A phenylalanine on one of the target's helices is the landmark of this site, lying among other nonpolar side chains near a glycine-rich loop. The target is a bacterial protein of the enoyl-CoA hydratase/isomerase family, and the binder is a 65-residue minibinder. Structures and outcomes alike are computed: a prediction, not an assay, decides each comparison.

Target sequence: MSNAILVEDVGRSVVVKFNRPETRNPLSIAVLESLFEIVADTALRPEIASLVFTGTSGVFASGADLREIAAVAGGDEAIEFALRGQRLMNAIAELGCETVAAVNGLCFGGALDLALSCKKRIASPEAVFSHPGATLGIMTGWGGTQRLTRLIGEPMSLEMFFTAKRLNAHEALSIGLVSAIADDPLDLALN

Starting binder: MKKNKKLTPEQELEAERGLQYMAKRYNPKDKDDPAKKEIEKLYKGEPVSPVVRSFLRLMRKYRKR

A model of the two together, with the target as the first chain:
Amino acid sequence: MSNAILVEDVGRSVVVKFNRPETRNPLSIAVLESLFEIVADTALRPEIASLVFTGTSGVFASGADLREIAAVAGGDEAIEFALRGQRLMNAIAELGCETVAAVNGLCFGGALDLALSCKKRIASPEAVFSHPGATLGIMTGWGGTQRLTRLIGEPMSLEMFFTAKRLNAHEALSIGLVSAIADDPLDLALN
Amino acid sequence: MKKNKKLTPEQELEAERGLQYMAKRYNPKDKDDPAKKEIEKLYKGEPVSPVVRSFLRLMRKYRKR
């Protein structure tokens, strides 16, 4: 089985690290299913104070796996693909404990959807946020149209969707996409 | 009669399809690009095109504040 995700308890936190930075940490179906199991398990552990997601080597995650999207035929398969990601994002959003995306680098598309499903986002100075799927003809259905718009408003949200505008860490802070910038966002999330 | 605060997978895909209409046509080199104009209207609070308005209605219909 792949080491695409590393999971460990750190004090009262569960830390999930995306660990395929050489391929930009895609959120493949296998990764989504593993994440869903981690979230479900966390929900059953009242001693856990927080669930923290982060990447490795300057990459948070690149979003949906493009090879898997290319294989989706449309119709019921597209709905199934959307449901799989959407149910994970909903499960994260509905957790009782604190949830933090410690964004250490590139955070694109479906990865931004995951970060948006967390209660809090903390960015490294190198973080970059974008939702380029619409400009590339990619549809995931994972809830980003709802969550991004609710968080940063309609004008900025549609600008990001229509143009694939990339936001650096300071831009993300200024519009409320992230709550803080820190050299080590994971360390800040844990303390 | 408010229902679910979250879009179904079908509705999420419909919302994304609306975005693609503008996004796939976006030309950053065109000063008069339709997406740039709609974005400017949104920041100014001015009426948007029927295409953008339809998308916003879908987004707003299934939200609860």

The binder's first helix runs along the target's loop from Gly137 to Gly143. Its second and third helices meet the stretch from Glu154 to the landmark, Phe162. Each candidate makes one substitution in the reference, the best binder so far.

We begin with Leu13→Ile in the first helix, where leucine packs against target Ala78, Ile79, Ala82 and Met139. Predicted affinity stands below that of the reference. Isoleucine keeps the helical contacts but misses Met139, and binder Glu12 loses touch with target Gly143. Branching nearer the backbone probably fits this spot less well.

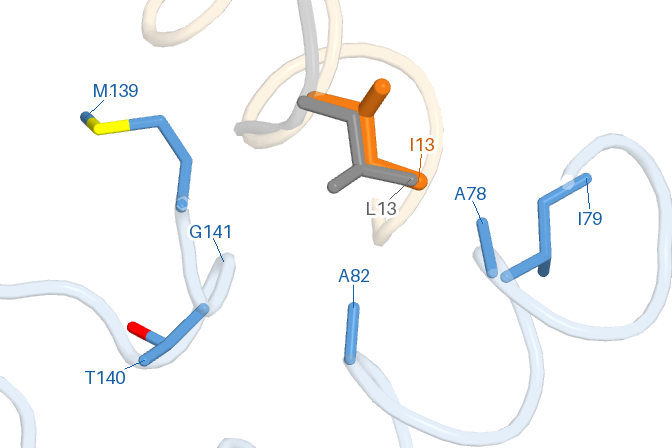
Leu13→Ile beside target Ala78, Ile79, Ala82 and Met139, with the old side chain gray, the new one orange and target residues blue. Throughout, dashed lines are the polar contacts of just the one model drawn; a bond that most other predictions lack is treated as absent in the text.

Lys36→Gln changes a second-helix residue that has no consistent contact with the target. Following this substitution, the binder is expected to bind much less tightly. The candidate cannot be placed on the target with confidence, and contacts do not explain why.

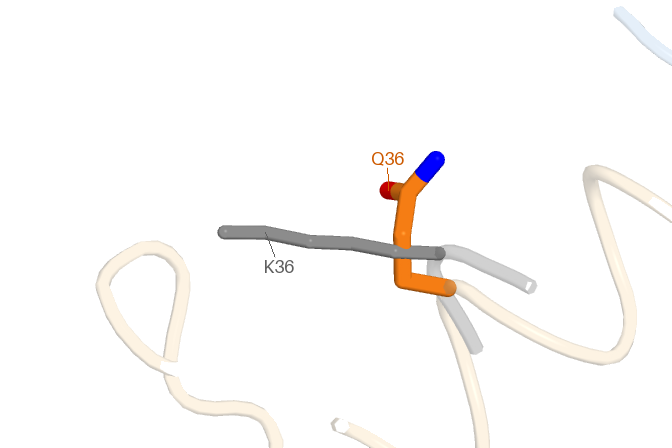
Lys36→Gln, with no target residue near enough to draw.

Gly18→Ser alters a first-helix position that also makes no regular target contact. Against the target, this candidate shows a gain in predicted affinity, and it becomes the reference. Serine stays off the interface too, although the backbone of binder Tyr62 gains a hydrogen bond to target Arg150. Replacing a flexible glycine may steady the helix.

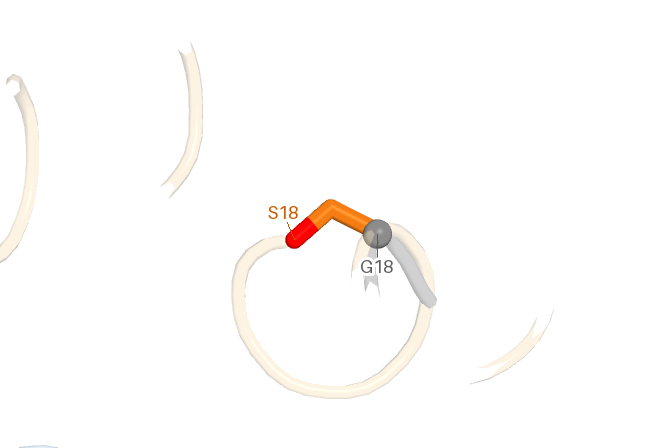
Gly18→Ser, with no target residue within drawing range.

Leu7→Thr falls in the binder's opening loop, where leucine rests against target Gln146. As a result of the substitution, computed affinity is lost. Threonine still touches Gln146 and makes a backbone hydrogen bond to target Gln86. That bond may not make up for leucine's larger nonpolar surface.

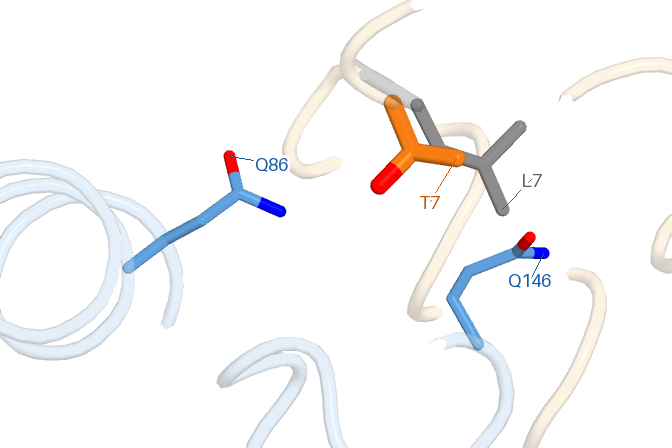
Leu7→Thr with target Gln86 and Gln146.

Ile39→Pro replaces a second-helix side chain that lies against target Glu159 and Phe162. Modelled affinity stands far below that of the reference. No reliable binding arrangement emerges. Proline lacks the backbone amide hydrogen that helical bonding uses, so it probably distorts the helix as well as removing isoleucine's packing.

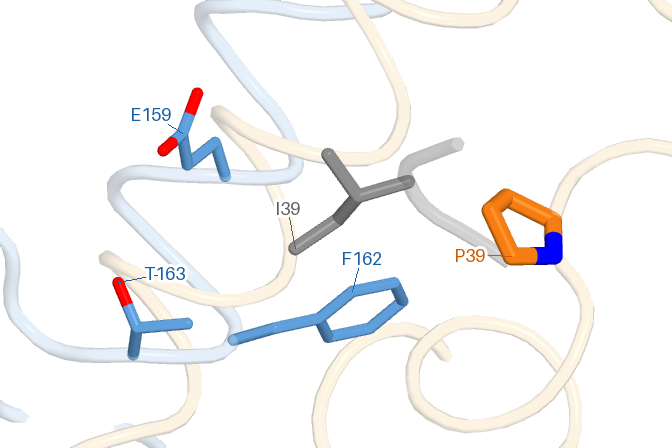
Ile39→Pro, laid onto the earlier design's pose, with target Glu159, Phe162 and Thr163.

Leu56→Lys puts a charge in the third helix, where leucine touches target Glu154 and Leu158. This binder is predicted to bind less tightly. Lysine forms a salt bridge with Glu154 but leaves Leu158. Binder Arg60 loses its own bridge to Glu154, and Tyr62 loses its bond to target Arg150. The new charge pair apparently just displaces an existing one, at the cost of leucine's fit.

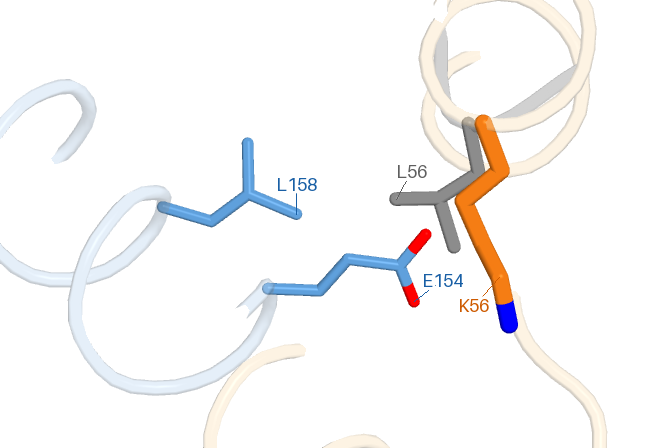
Leu56→Lys with target Glu154 and Leu158.

Lys24→Ala shortens a first-helix residue that only grazes target Ala134, Thr135 and Gly137. The candidate registers a loss in computed affinity. Alanine brushes Ala134 alone, and binder Gln20 no longer packs against that residue. Lysine may help seat this end of the helix despite its light contact.

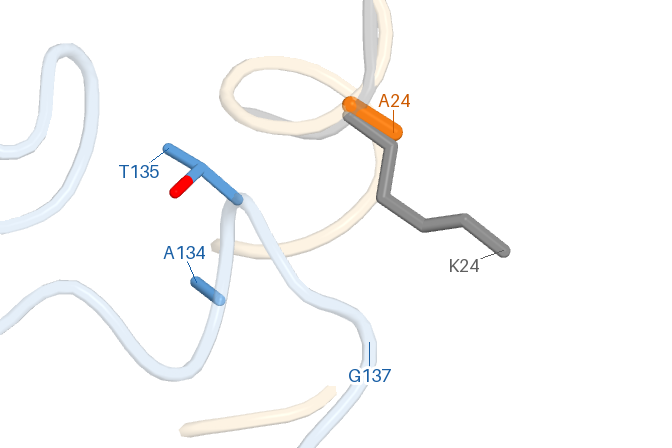
Lys24→Ala with target Ala134, Thr135 and Gly137.

Lys6→Gln removes a charge from the opening loop, where lysine lies against target Asn90 and forms a salt bridge with Glu94. As a result, predicted affinity is gained, and this candidate becomes the reference, carrying Ser18 with it. Glutamine gives up the bridge and lightly touches target Asn90, Gln146, Arg147 and Arg150. A neutral side chain plausibly sits more comfortably near those arginines, and an exposed salt bridge is often worth little.

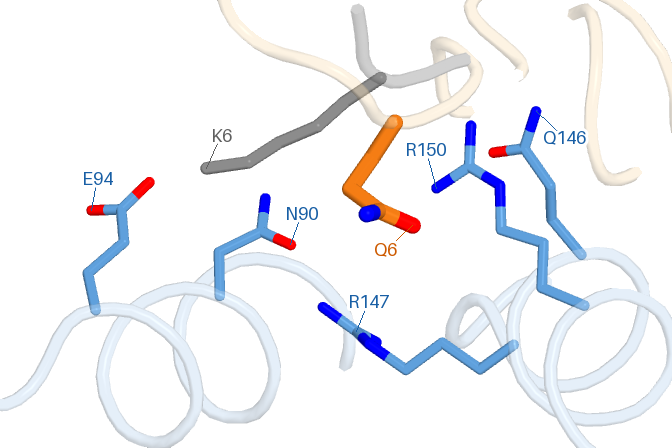
Lys6→Gln with target Asn90, Glu94, Gln146, Arg147 and Arg150.

Leu42→Phe enlarges a second-helix residue nestled against target Pro155 and Leu158. Expected affinity stands far below that of the reference. Phenylalanine keeps these partners and also reaches target Glu154. The rigid ring may be too bulky for the space, so touching more of the target need not mean fitting it better.

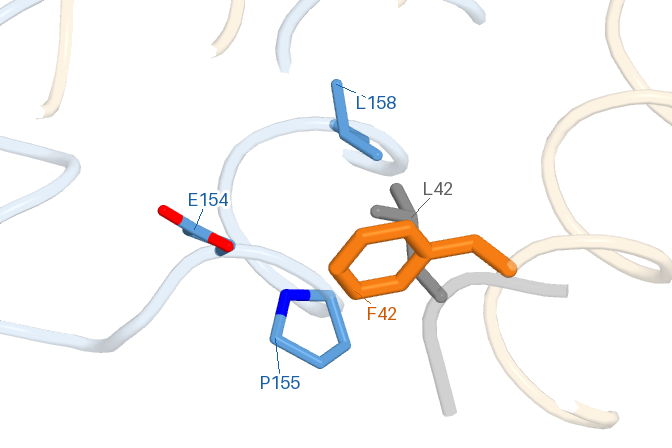
Leu42→Phe with target Glu154, Pro155 and Leu158.

Lys24→Tyr revisits the lysine that, in the current reference, just skims target Ala134. Following this substitution, the binder is predicted to bind much less tightly. Tyrosine brushes Ala134 and Thr135, while binder Glu12 loses its packing and backbone hydrogen bond at target Thr145. Since both alanine and tyrosine fall short, lysine's charge or flexibility may be what matters, though its own contacts reveal little.

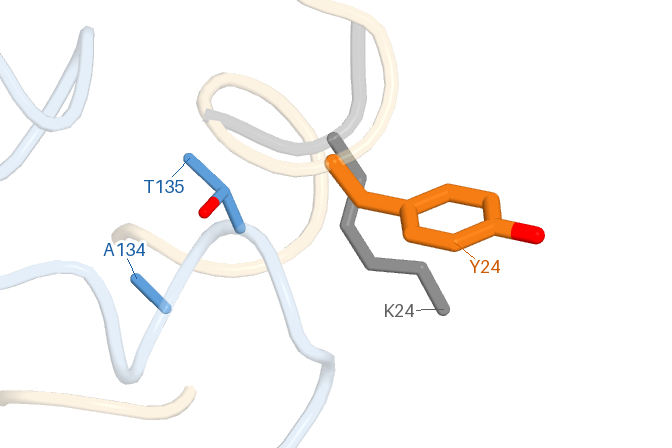
Lys24→Tyr with target Ala134 and Thr135.

Leu56→Tyr brings a ring to the third-helix position that now leans on target Glu154. The modelled result is a large loss in affinity. Tyrosine keeps that contact, and new ones appear elsewhere, including binder Val52 with target Leu158. However, binder Leu7 and Gln20 lose hydrogen bonds to target Gln146 and Gly137, and Ile39 leaves target Phe162. The ring may shift the whole binder. Together with the lysine result, this suggests a preference for a moderate aliphatic side chain.

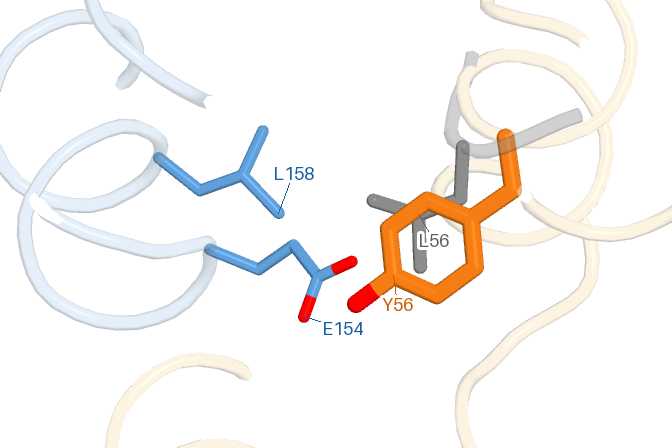
Leu56→Tyr with target Glu154 and Leu158.

Arg17→Val changes a first-helix residue that lies against target Met139. As a result, a great deal of predicted affinity is lost. Valine still touches Met139, and binder Lys24 gains contact with target Gly137, but Gln20 loses its hydrogen bond to the Gly137 backbone. Valine is short, uncharged and poorly suited to helices, and any of these traits could contribute.

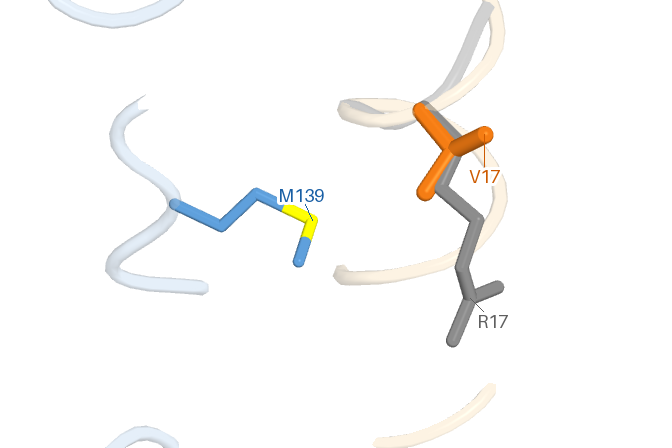
Arg17→Val with target Met139.

Glu16→Asp shortens a first-helix side chain that touches target Met139 and hydrogen-bonds to the backbone of Thr140 and Gly141. Computed affinity stands below that of the reference. Aspartate keeps the Met139 contact but loses those bonds, and binder Glu12 loosens from target Gly143 and Thr145. The charge is unchanged, so reach is the likely explanation.

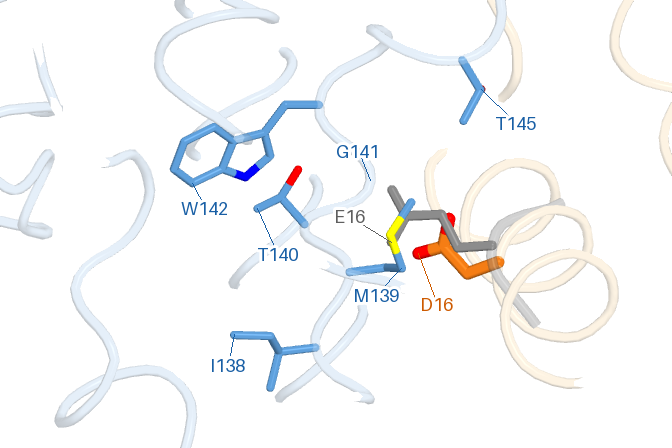
Glu16→Asp with the target loop from Ile138 to Trp142, and Thr145.

Arg17→Lys offers another replacement for the arginine beside target Met139. This binder is expected to bind about as tightly as the reference, which stays in place. Lysine preserves the contact, while binder Arg63 comes near the like charge of target Arg150. Set beside valine, the result suggests that a long, positive, helix-friendly residue is what serves here.

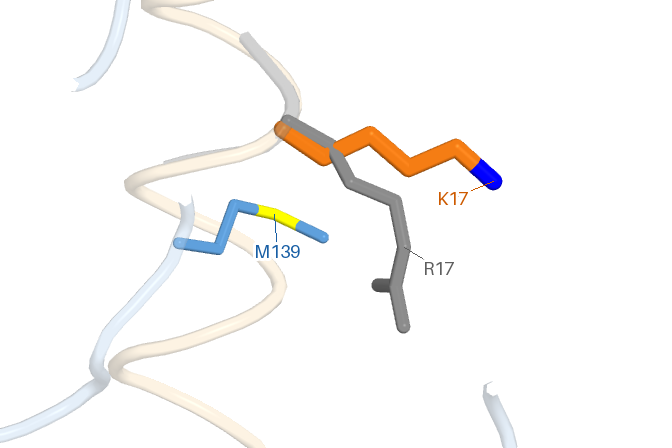
Arg17→Lys with target Met139.

Pro9→Ile sits at the start of the first helix, where proline meets target Leu83 and Gln86. The candidate shows essentially no change in predicted affinity and is not carried forward. Isoleucine adds contacts with target Ala82 and Gly141, but binder Glu10 leaves target Ile79, and Glu12 loses its Gly143 contact and its bond to the Thr145 backbone. The gains and losses seem to cancel.

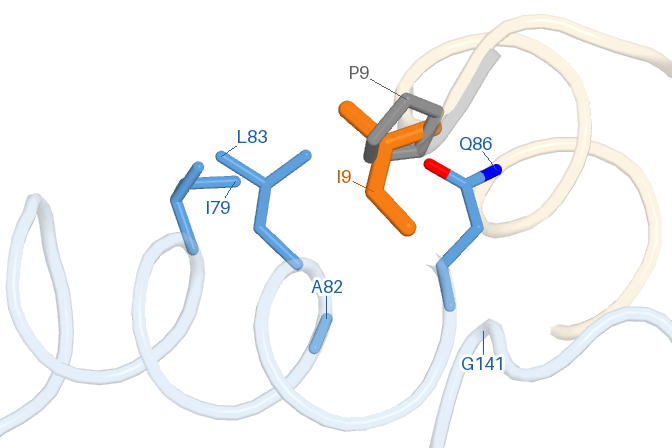
Pro9→Ile with target Ile79, Ala82, Leu83, Gln86 and Gly141.

The best design overall is Lys6→Gln/Gly18→Ser. Its interface is modelled with confidence, and its predicted affinity is far above that of the starting binder.

Final binder: MKKNKQLTPEQELEAERSLQYMAKRYNPKDKDDPAKKEIEKLYKGEPVSPVVRSFLRLMRKYRKR

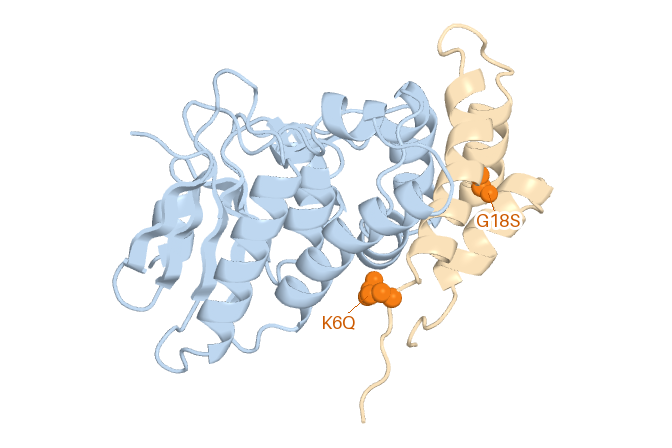
The final complex, with the target pale blue, the binder pale orange and the side chains that differ from the start as orange spheres.

What does this target want? The predictions favor a binder that pairs polar groups with the target's glycine-rich loop and the helix after it. Binder Glu16 reaches the backbone of target Thr140 and Gly141, Glu12 bonds to Gly143 through Thr145, and Gln20 bonds to Gly137. Of these binder positions only 16 is tested directly, and it prefers the length of glutamate.

Nonpolar packing carries much of the rest. Binder Leu19, Met22, Ala23, Ala35, Ile39 and Val52 surround target Phe162, and leucine is favored over the alternatives tried at binder positions 7, 13, 42 and 56. At the edge, binder Tyr43 and Arg60 pair with target Glu159 and Glu154. Elsewhere in the binder, the predictions favor neutral glutamine at 6, serine over glycine at 18, arginine or lysine at 17, and keeping lysine at 24 and 36, while position 9 accepts proline or isoleucine.

They disfavor aromatic rings at 24, 42 and 56, proline at 39, side chains branched near the backbone at 7, 13 and 17, and a new salt bridge that competes with one already in place.